A helical minibinder for a group II intron maturase domain

How does a small protein hold on to a surface that is both greasy and positively charged? That was the problem posed by our target, a group II intron maturase-specific domain-containing protein from Bacteroidota. Its binding site was mostly helical, with aromatic and aliphatic side chains lying among lysines and arginines.

The target sequence: MCGVNEKKRLVVFNAAISQQARTSIRAKLKGLLQVKWNVATLEWFAEKLNPRIRGWVNYYSKFGSWKALNVFRYLNGLILQWIKHTYKIIGIRRALKKYRMMQTENPGLFYHWRLGIK

The starting design, a minibinder of 65 residues: SLRELLELLIDAAEKSGSPSEFFKIFFKFPKEYSKNGKKSLYDSFNLLIIFFELFEELLKEEKKQ

The two are predicted to dock like this:
């Protein structure tokens, strides 16, 4: 039986995720780990991430701006490196040029780009 | 390993009690992606996706209070 319910004090002081949510996320994790990386695209990543990014923005005014910026900058770094690898670009300056061109061609590909977090 | 970090994410979400405490797991993410191949970058994207999803579930629970 779930130990959280046996400790009603934990329900009052803790916002633990539900067992159903944990099970759903583990199933999604299993599926994500089985998808072949060689067929993934930036569009695929954006499809998976944009709903999450929007959720962060909705919470963000209350949670702390630096934390969200830190995560979005990490994400932009992953995107930059993915582009560099995908187009076999040598050198960070040339990779940044391609990155900026893609942002200009599709400024809304990732939701946080619309917000000026580029 | 990626699987170990993913299990830490799930465990942290179960035990954190708040989105703020859960966020601290982000500092354990691999940050040396410039040396990694595309497979490793893909794994880092997946780690971030799951991180966001767990964070969102914690926010839903917080709003119920």
């Amino acid at each position: 039986m779930c130990g959280v319910n046996e400790k009603k004090r934990l329900v009052v002081f803790n916002a633990a995720i539900s067992q159903q949510a944990r099970t759903s996320i583990r199933a999604k994790l299993k599926g994500l780990l089985q998808v072949k990386w060689n067929v993934a695209t930036l569009e695929w990543f954006a499809e998976k991430l944009n709903p999450r990014i929007r959720g962060w923005v909705n919470y963000y005014s209350k949670f702390g701006s630096w934390k969200a910026l830190n995560v979005f900058r990490y994400l932009n770094g992953l995107i930059l490196q993915w582009i560099k690898h995908t187009y076999k670009i040598i050198g960070i300056r040339r990779a940044l040029k391609k990155y900026r061109m893609m942002q200009t061609e599709n400024p809304g590909l990732f939701y946080h780009w619309r917000l000026g977090i580029k | 390993s990626l699987r170990e970090l993913l299990e830490l994410l799930i465990d942290a979400a179960e035990k954190s009690g708040s989105p703020s405490e859960f966020f601290k797991i982000f500092f354990k993410f691999p940050k040396e992606y410039s040396k990694n191949g595309k497979k490793s970058l893909y794994d880092s994207f997946n780690l971030l996706i799951i991180f966001f999803e767990l964070f969102e579930e914690l926010l839903k629970e917080e709003k119920k209070q």

The binder had three helices, and the third ran along much of the site. Each variant was made from the best design so far, which I will call the parent sequence, and compared with it. All the structures and binding effects here were computed, and would need confirming by experiment.

1. We began with P30V, in the binder's second helix, where the backbone at Pro30 made a hydrogen bond to the target's Tyr74. The mutation was predicted to weaken binding. Val30 only grazed Tyr74, and the hydrogen bond was gone. A short, branched side chain probably offered too little in exchange, so the parent sequence stayed.

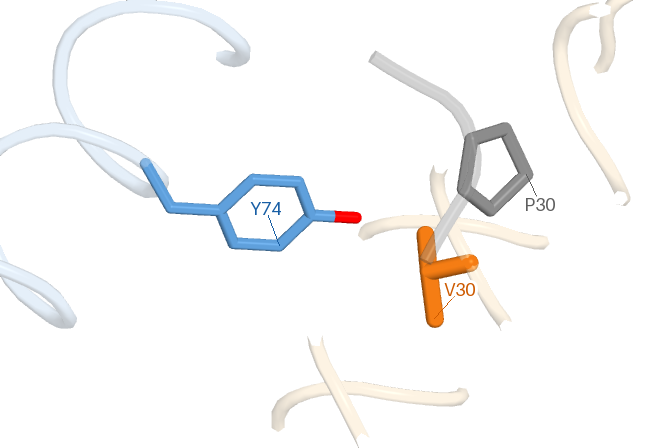
P30V beside the target's Tyr74, with the old side chain gray, the new one orange and the target's residues blue. Here and below, any dashes link polar atoms that lie close in one sampled model; the discussion ignores those that don't recur across predictions.

2. K39F changed a third-helix lysine that lay against the target's Trp37. The prediction classed it as strongly affinity-reducing. Phe39 found no lasting contact, and the binder shifted its pose. Lysine can lay its flexible chain along a tryptophan ring with its charge nearby, an arrangement that a rigid phenyl group apparently could not replace.

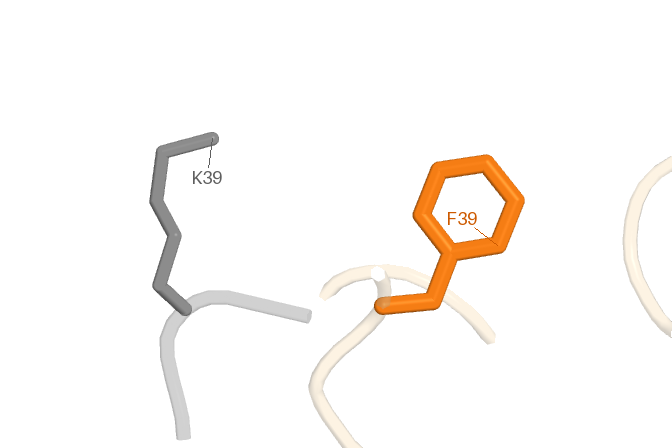
K39F, with the old binder laid onto the new pose and no target residue near enough to draw.

3. F45R took us to the middle of that helix, where the binder's Phe45 sat in a pocket formed by the target's own Phe45, Leu49, Leu75, Leu78, Ile79 and Trp82. This mutation was expected to weaken the complex greatly. No reliable pose emerged, so I cannot describe new contacts, but burying a charge among such oily residues would presumably be costly.

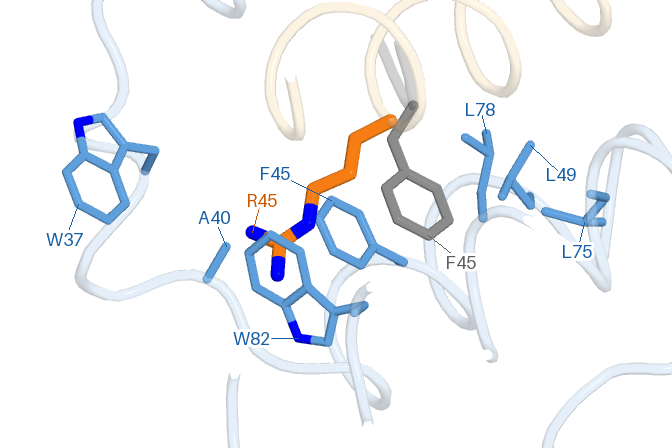
F45R, laid onto the earlier design's pose, with the target's Trp37, Phe45, Leu49, Leu75, Leu78 and Trp82.

4. Next came R3F with L48W. Arg3, in the first helix, had no regular partner, while Leu48, in the third, touched the target's Tyr74 and Leu75. The result was a far looser predicted binder. Phe3 reached the target's Lys30 and Leu33, and Trp48 added Val71, but the binder's Lys38 lost its hydrogen bond to the target's Thr86. This variant alone could not separate the two mutations.

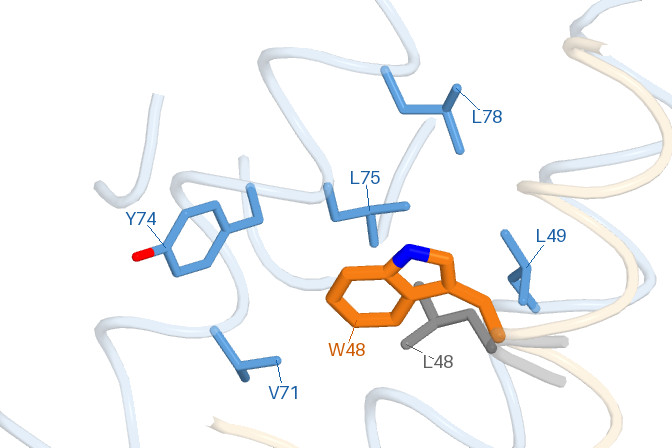
L48W among the target's Leu49, Val71, Tyr74, Leu75 and Leu78.

5. E61R reversed a charge near the end of the third helix, where Glu61 touched the target's Ala15. In this binder, the mutation left predicted binding about the same. Arg61 leaned on the target's Ala16 and hydrogen-bonded to its backbone. This edge position seemed to tolerate either charge, and the parent sequence was kept.

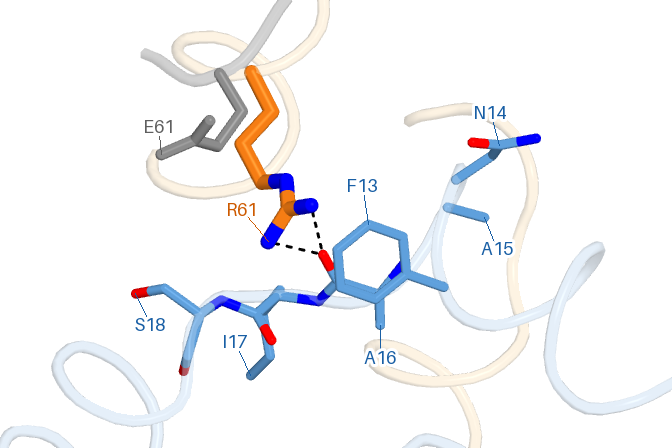
E61R beside the target's stretch from Phe13 to Ser18.

6. I10V trimmed a carbon from a first-helix residue that rested on the target's Arg26. It weakened computed binding. Val10 touched the target's Arg22 instead. An arginine has a hydrocarbon stem as well as a charge, and the longer isoleucine probably covered that of Arg26 better.

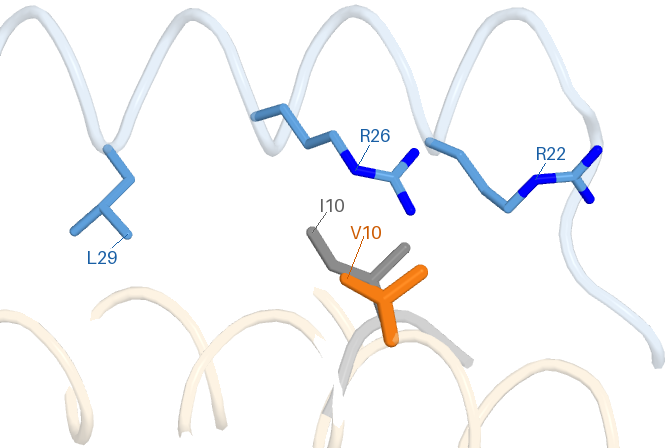
I10V near the target's Arg22, Arg26 and Leu29.

7. F45W put a larger ring in place of the binder's Phe45, in the pocket between the target's Phe45, Leu75 and Trp82. It was modelled as sharply affinity-reducing. Trp45 kept most of the pocket contacts but traded the target's Trp82 for Trp37, while the binder's Lys38 lost its packing on both tryptophans. I infer that the extra bulk disturbed the neighboring fit.

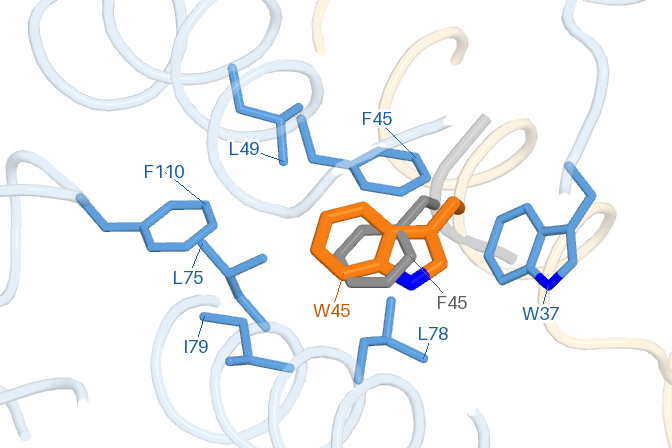
F45W with the target's Trp37, Phe45, Leu49, Leu75, Leu78 and Ile79.

8. G17S was paired with K39Y. Gly17, in a binder loop, skimmed the target's Phe13, Asn14 and Ala15, and Lys39 lay on its Trp37. The pair was expected to leave a much weaker complex. Ser17 settled against Phe13, but Tyr39 had no stable partner, and the binder's Lys38 came off the target's Trp37 and Trp82. The resemblance to K39F cast suspicion on position 39, without clearing the serine.

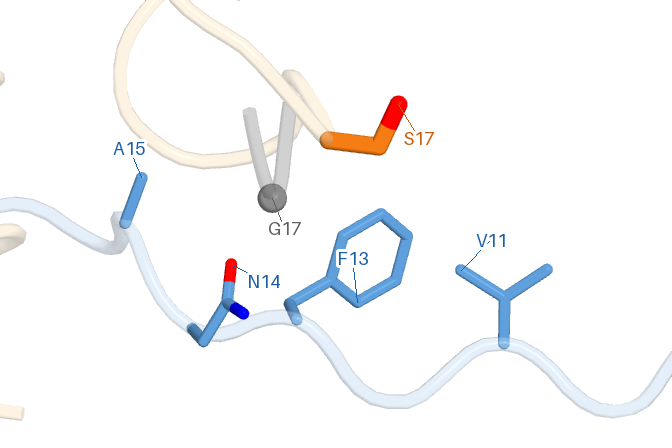
G17S near the target's Val11, Phe13, Asn14 and Ala15.

9. Another variant combined N36K with K39Y. The backbone of Asn36, in the loop before the third helix, had hydrogen-bonded to the target's His85, and Lys39 had touched Trp37. This binder was predicted to be far looser than the parent sequence. Neither new residue held a contact, and the binder's Lys38 again left both tryptophans. The shared tyrosine was a plausible cause, though the lost hydrogen bond may also have mattered.

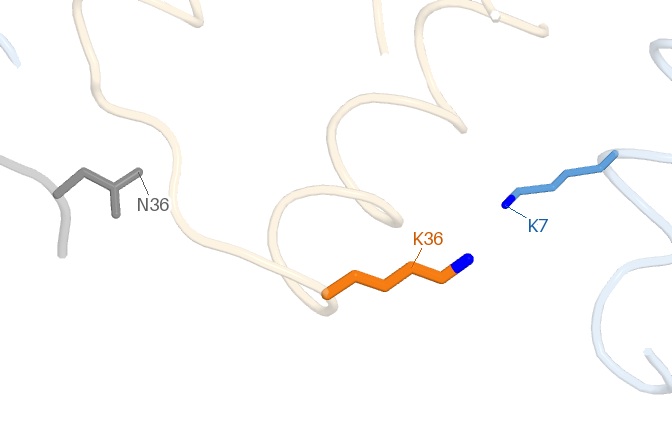
N36K, with the old binder laid onto the new pose and the target's Lys7 drawn.

10. F45Y added a hydroxyl to the binder's ring in the hydrophobic pocket, and E57D shortened a third-helix glutamate that touched the target's Ala21. Together they greatly reduced predicted binding, and the pose was too uncertain to read. A buried hydroxyl without a partner would be unfavorable, but neither mutation was tested alone.

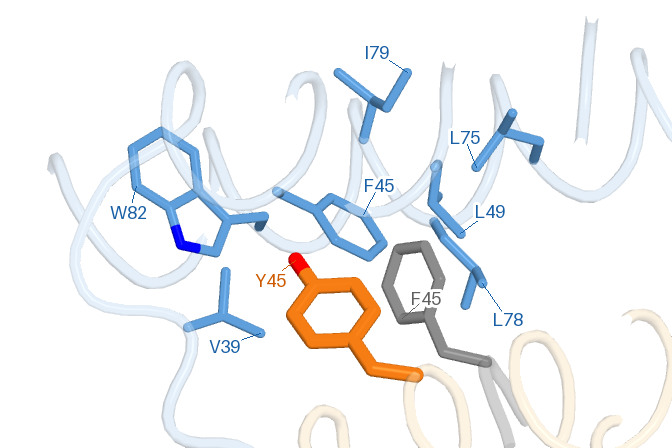
F45Y with the target's Phe45, Leu49, Leu75, Leu78, Ile79 and Trp82.

11. K39L offered the target's Trp37 an aliphatic neighbor in place of the binder's lysine. It weakened predicted binding severely. Leu39 made no persistent contact, and the binder's Lys38 also lost Trp37. Every replacement at position 39 had now given up this contact, suggesting that it depended on lysine's reach or charge, which hydrophobicity could not supply.

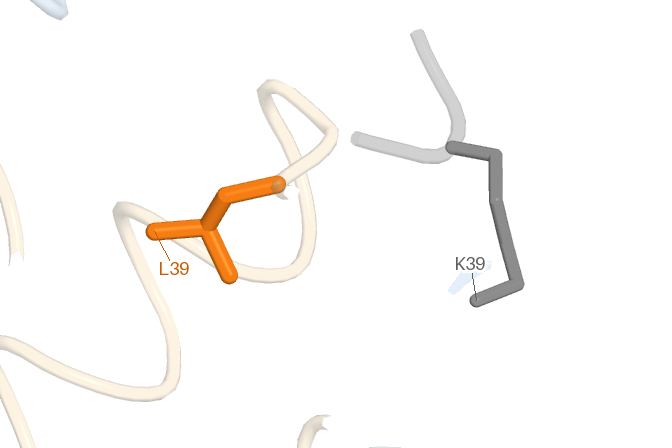
K39L, with the old binder laid onto the new pose and no target residue within drawing distance.

12. E53D shortened an acid in the third helix. Glu53 touched the target's Lys28 and Arg52, forming a salt bridge with Lys28 only. The mutation was computed to be affinity-enhancing. Asp53 formed salt bridges with both, and the binder's Ile49 gained packing on Arg52. The shorter side chain probably placed its charge better between the two basic groups. This variant became the parent sequence.

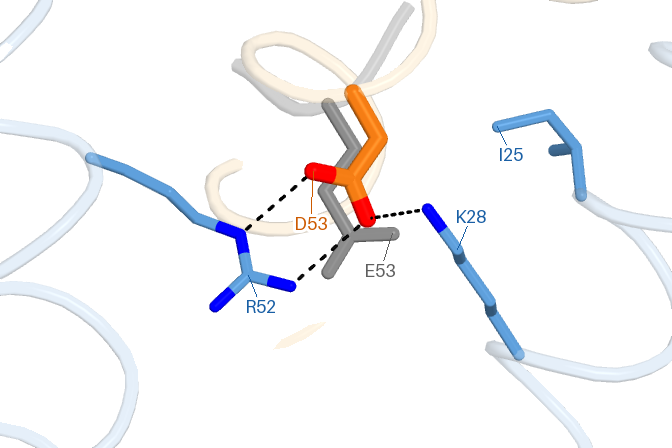
E53D with the target's Ile25, Lys28 and Arg52.

13. F45M and N46F changed adjacent binder residues. Phe45 filled the hydrophobic pocket, whereas Asn46 now only brushed the target's Leu29, Leu32, Leu33 and Trp44. The pair was expected to leave the complex essentially unchanged. Met45 kept the target's Phe45, Leu78, Ile79 and Trp82 but lost Leu49 and Leu75, while Phe46 pressed against Leu29, Leu32 and Leu33. The effects might have cancelled, or both might have been small. Neither mutation was carried forward.

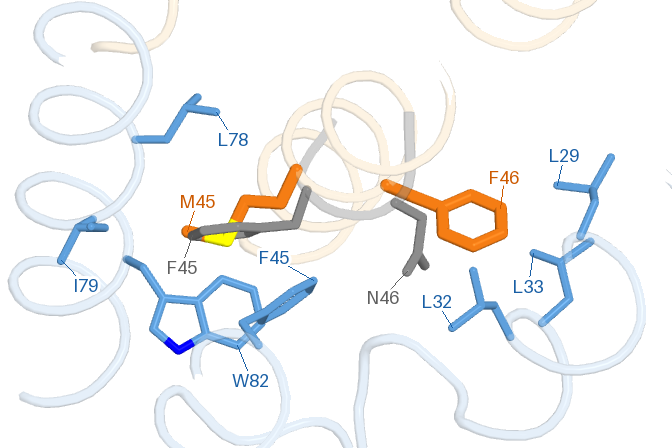
F45M and N46F with the target's Leu29, Leu32, Leu33, Phe45, Leu78, Ile79 and Trp82.

14. Y42K replaced a third-helix tyrosine that spread across the target's Leu33, Val35, Lys36, Trp37, Ala40 and Phe45 and hydrogen-bonded to the Val35 backbone. The resulting binder was predicted to be looser. Lys42 kept that bond and added one to the target's Leu32 backbone, but packed only on Trp37 and Ala40. The ring's broad surface seemed to be worth more than the extra hydrogen bond.

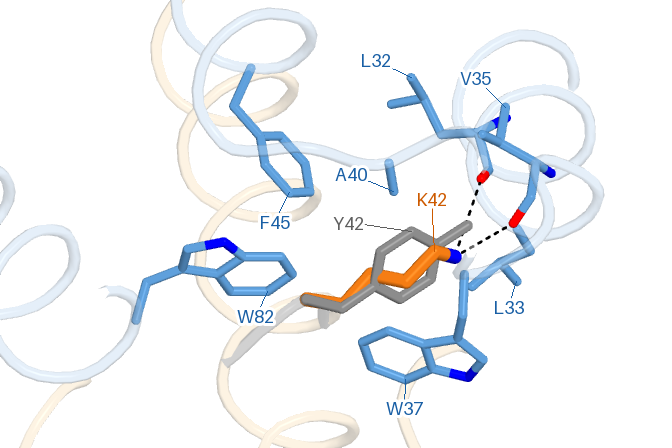
Y42K with the target's Leu32, Leu33, Val35, Trp37, Ala40 and Phe45.

15. N46F was then tried alone, replacing the asparagine that sat loosely beside the target's Leu29, Leu32, Leu33 and Trp44. It did not appreciably alter predicted binding. Phe46 packed on all of these and on the target's Phe45, but the binder's Leu2 and Ile10 lost the target's Leu29 and Ile25, respectively. The ring may have gained its contacts at the first helix's expense, and the parent sequence stood.

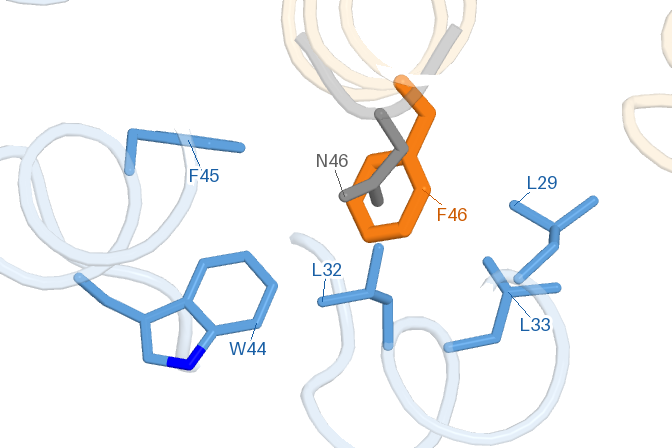
N46F against the target's Leu29, Leu32, Leu33, Trp44 and Phe45.

16. L48W was also tried alone, where the binder's Leu48 touched the target's Leu49, Tyr74 and Leu75. It greatly weakened modelled binding. Trp48 gained Val71 and Leu78 and lost Leu49, while the binder's second helix lost contacts with the target's Lys67 and Asn70. The large ring probably crowded that helix, which could also explain the earlier result with R3F.

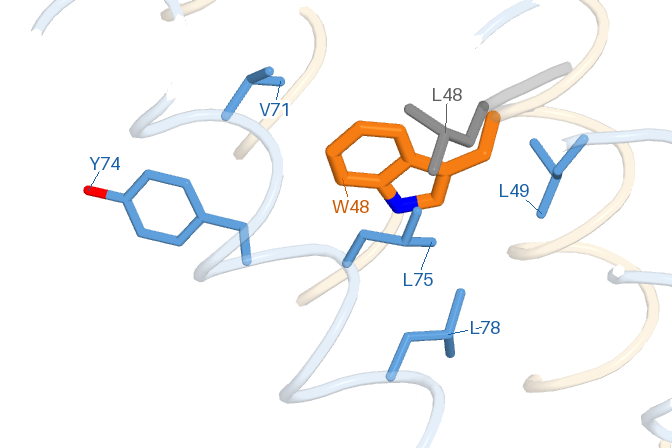
L48W with the target's Leu49, Val71, Tyr74, Leu75 and Leu78.

17. F23K and P30M both lay in the second helix. Phe23 rested on the target's Trp56, Lys67 and Val71, while Pro30 had no consistent contact in this parent sequence. The prediction marked the pair as affinity-enhancing. Lys23 kept Trp56 and hydrogen-bonded to the Lys67 backbone, and Met30 packed on the target's Tyr74. Methionine may have supplied the reach that valine lacked, though neither mutation could claim the credit alone. Both entered the parent sequence.

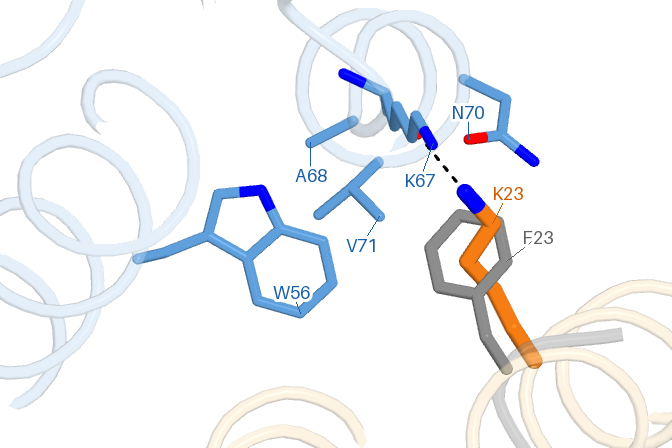
F23K with the target's Trp56, Lys67, Ala68, Asn70 and Val71.

18. F45M on its own replaced the binder's ring in the pocket lined by the target's Phe45, Leu49, Leu75, Leu78, Ile79 and Trp82. It was expected to leave the complex about as strong. Met45 touched only Phe45, Leu78 and Ile79, so the contacts did not explain the tie. A flexible, nonpolar side chain of modest size apparently sufficed. The parent sequence kept its phenylalanine.

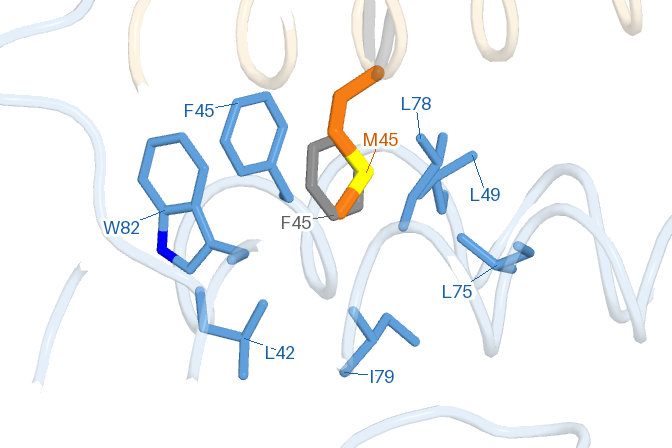
F45M with the target's Phe45, Leu49, Leu75, Leu78, Ile79 and Trp82.

The best design overall was therefore variant 17, carrying E53D, F23K and P30M. It was predicted to bind far better than the starting design, with a confidently modelled interface.

Its sequence: SLRELLELLIDAAEKSGSPSEFKKIFFKFMKEYSKNGKKSLYDSFNLLIIFFDLFEELLKEEKKQ

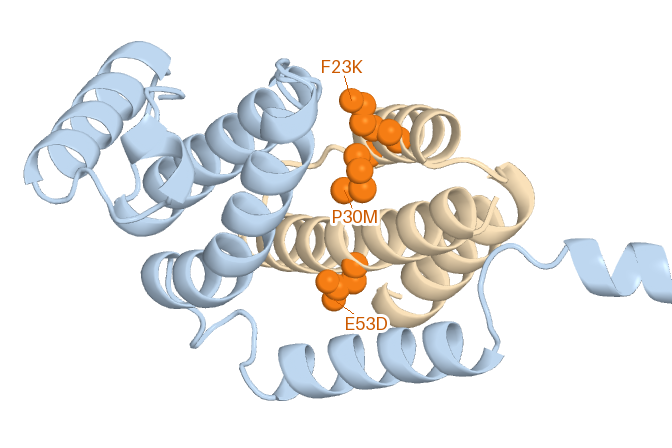
The final complex, with the target pale blue, the binder pale orange and the side chains that differ from the start shown as orange spheres.

So what did this target want from a binder? The predictions favored an interface carried by the third helix, with a nonpolar side chain at binder position 45, phenylalanine or methionine, in the pocket around the target's Leu78 and Ile79. Nearby, they favored leucine at 48, tyrosine's broad ring at 42 and lysine at 39 against the target's Trp37. The binder's Lys38 was never mutated, but its packing on Trp37 was lost in several of the poorest variants.

Around that core, the predictions favored aspartate at binder position 53, between the target's Lys28 and Arg52, and isoleucine at 10, along its Arg26. In the second helix, they favored Lys23 and Met30 as a pair, reaching the target's Lys67 backbone and Tyr74. Binder positions 46 and 61 tolerated the changes tried, without benefit.

They argued against arginine, tryptophan and probably tyrosine at 45, tryptophan at 48, hydrophobic replacements at 39, lysine at 42, and valine at 10 or 30. Greasy as this site was, added hydrophobic bulk often cost predicted affinity, and side chains sized and charged to suit their immediate neighbors fared best.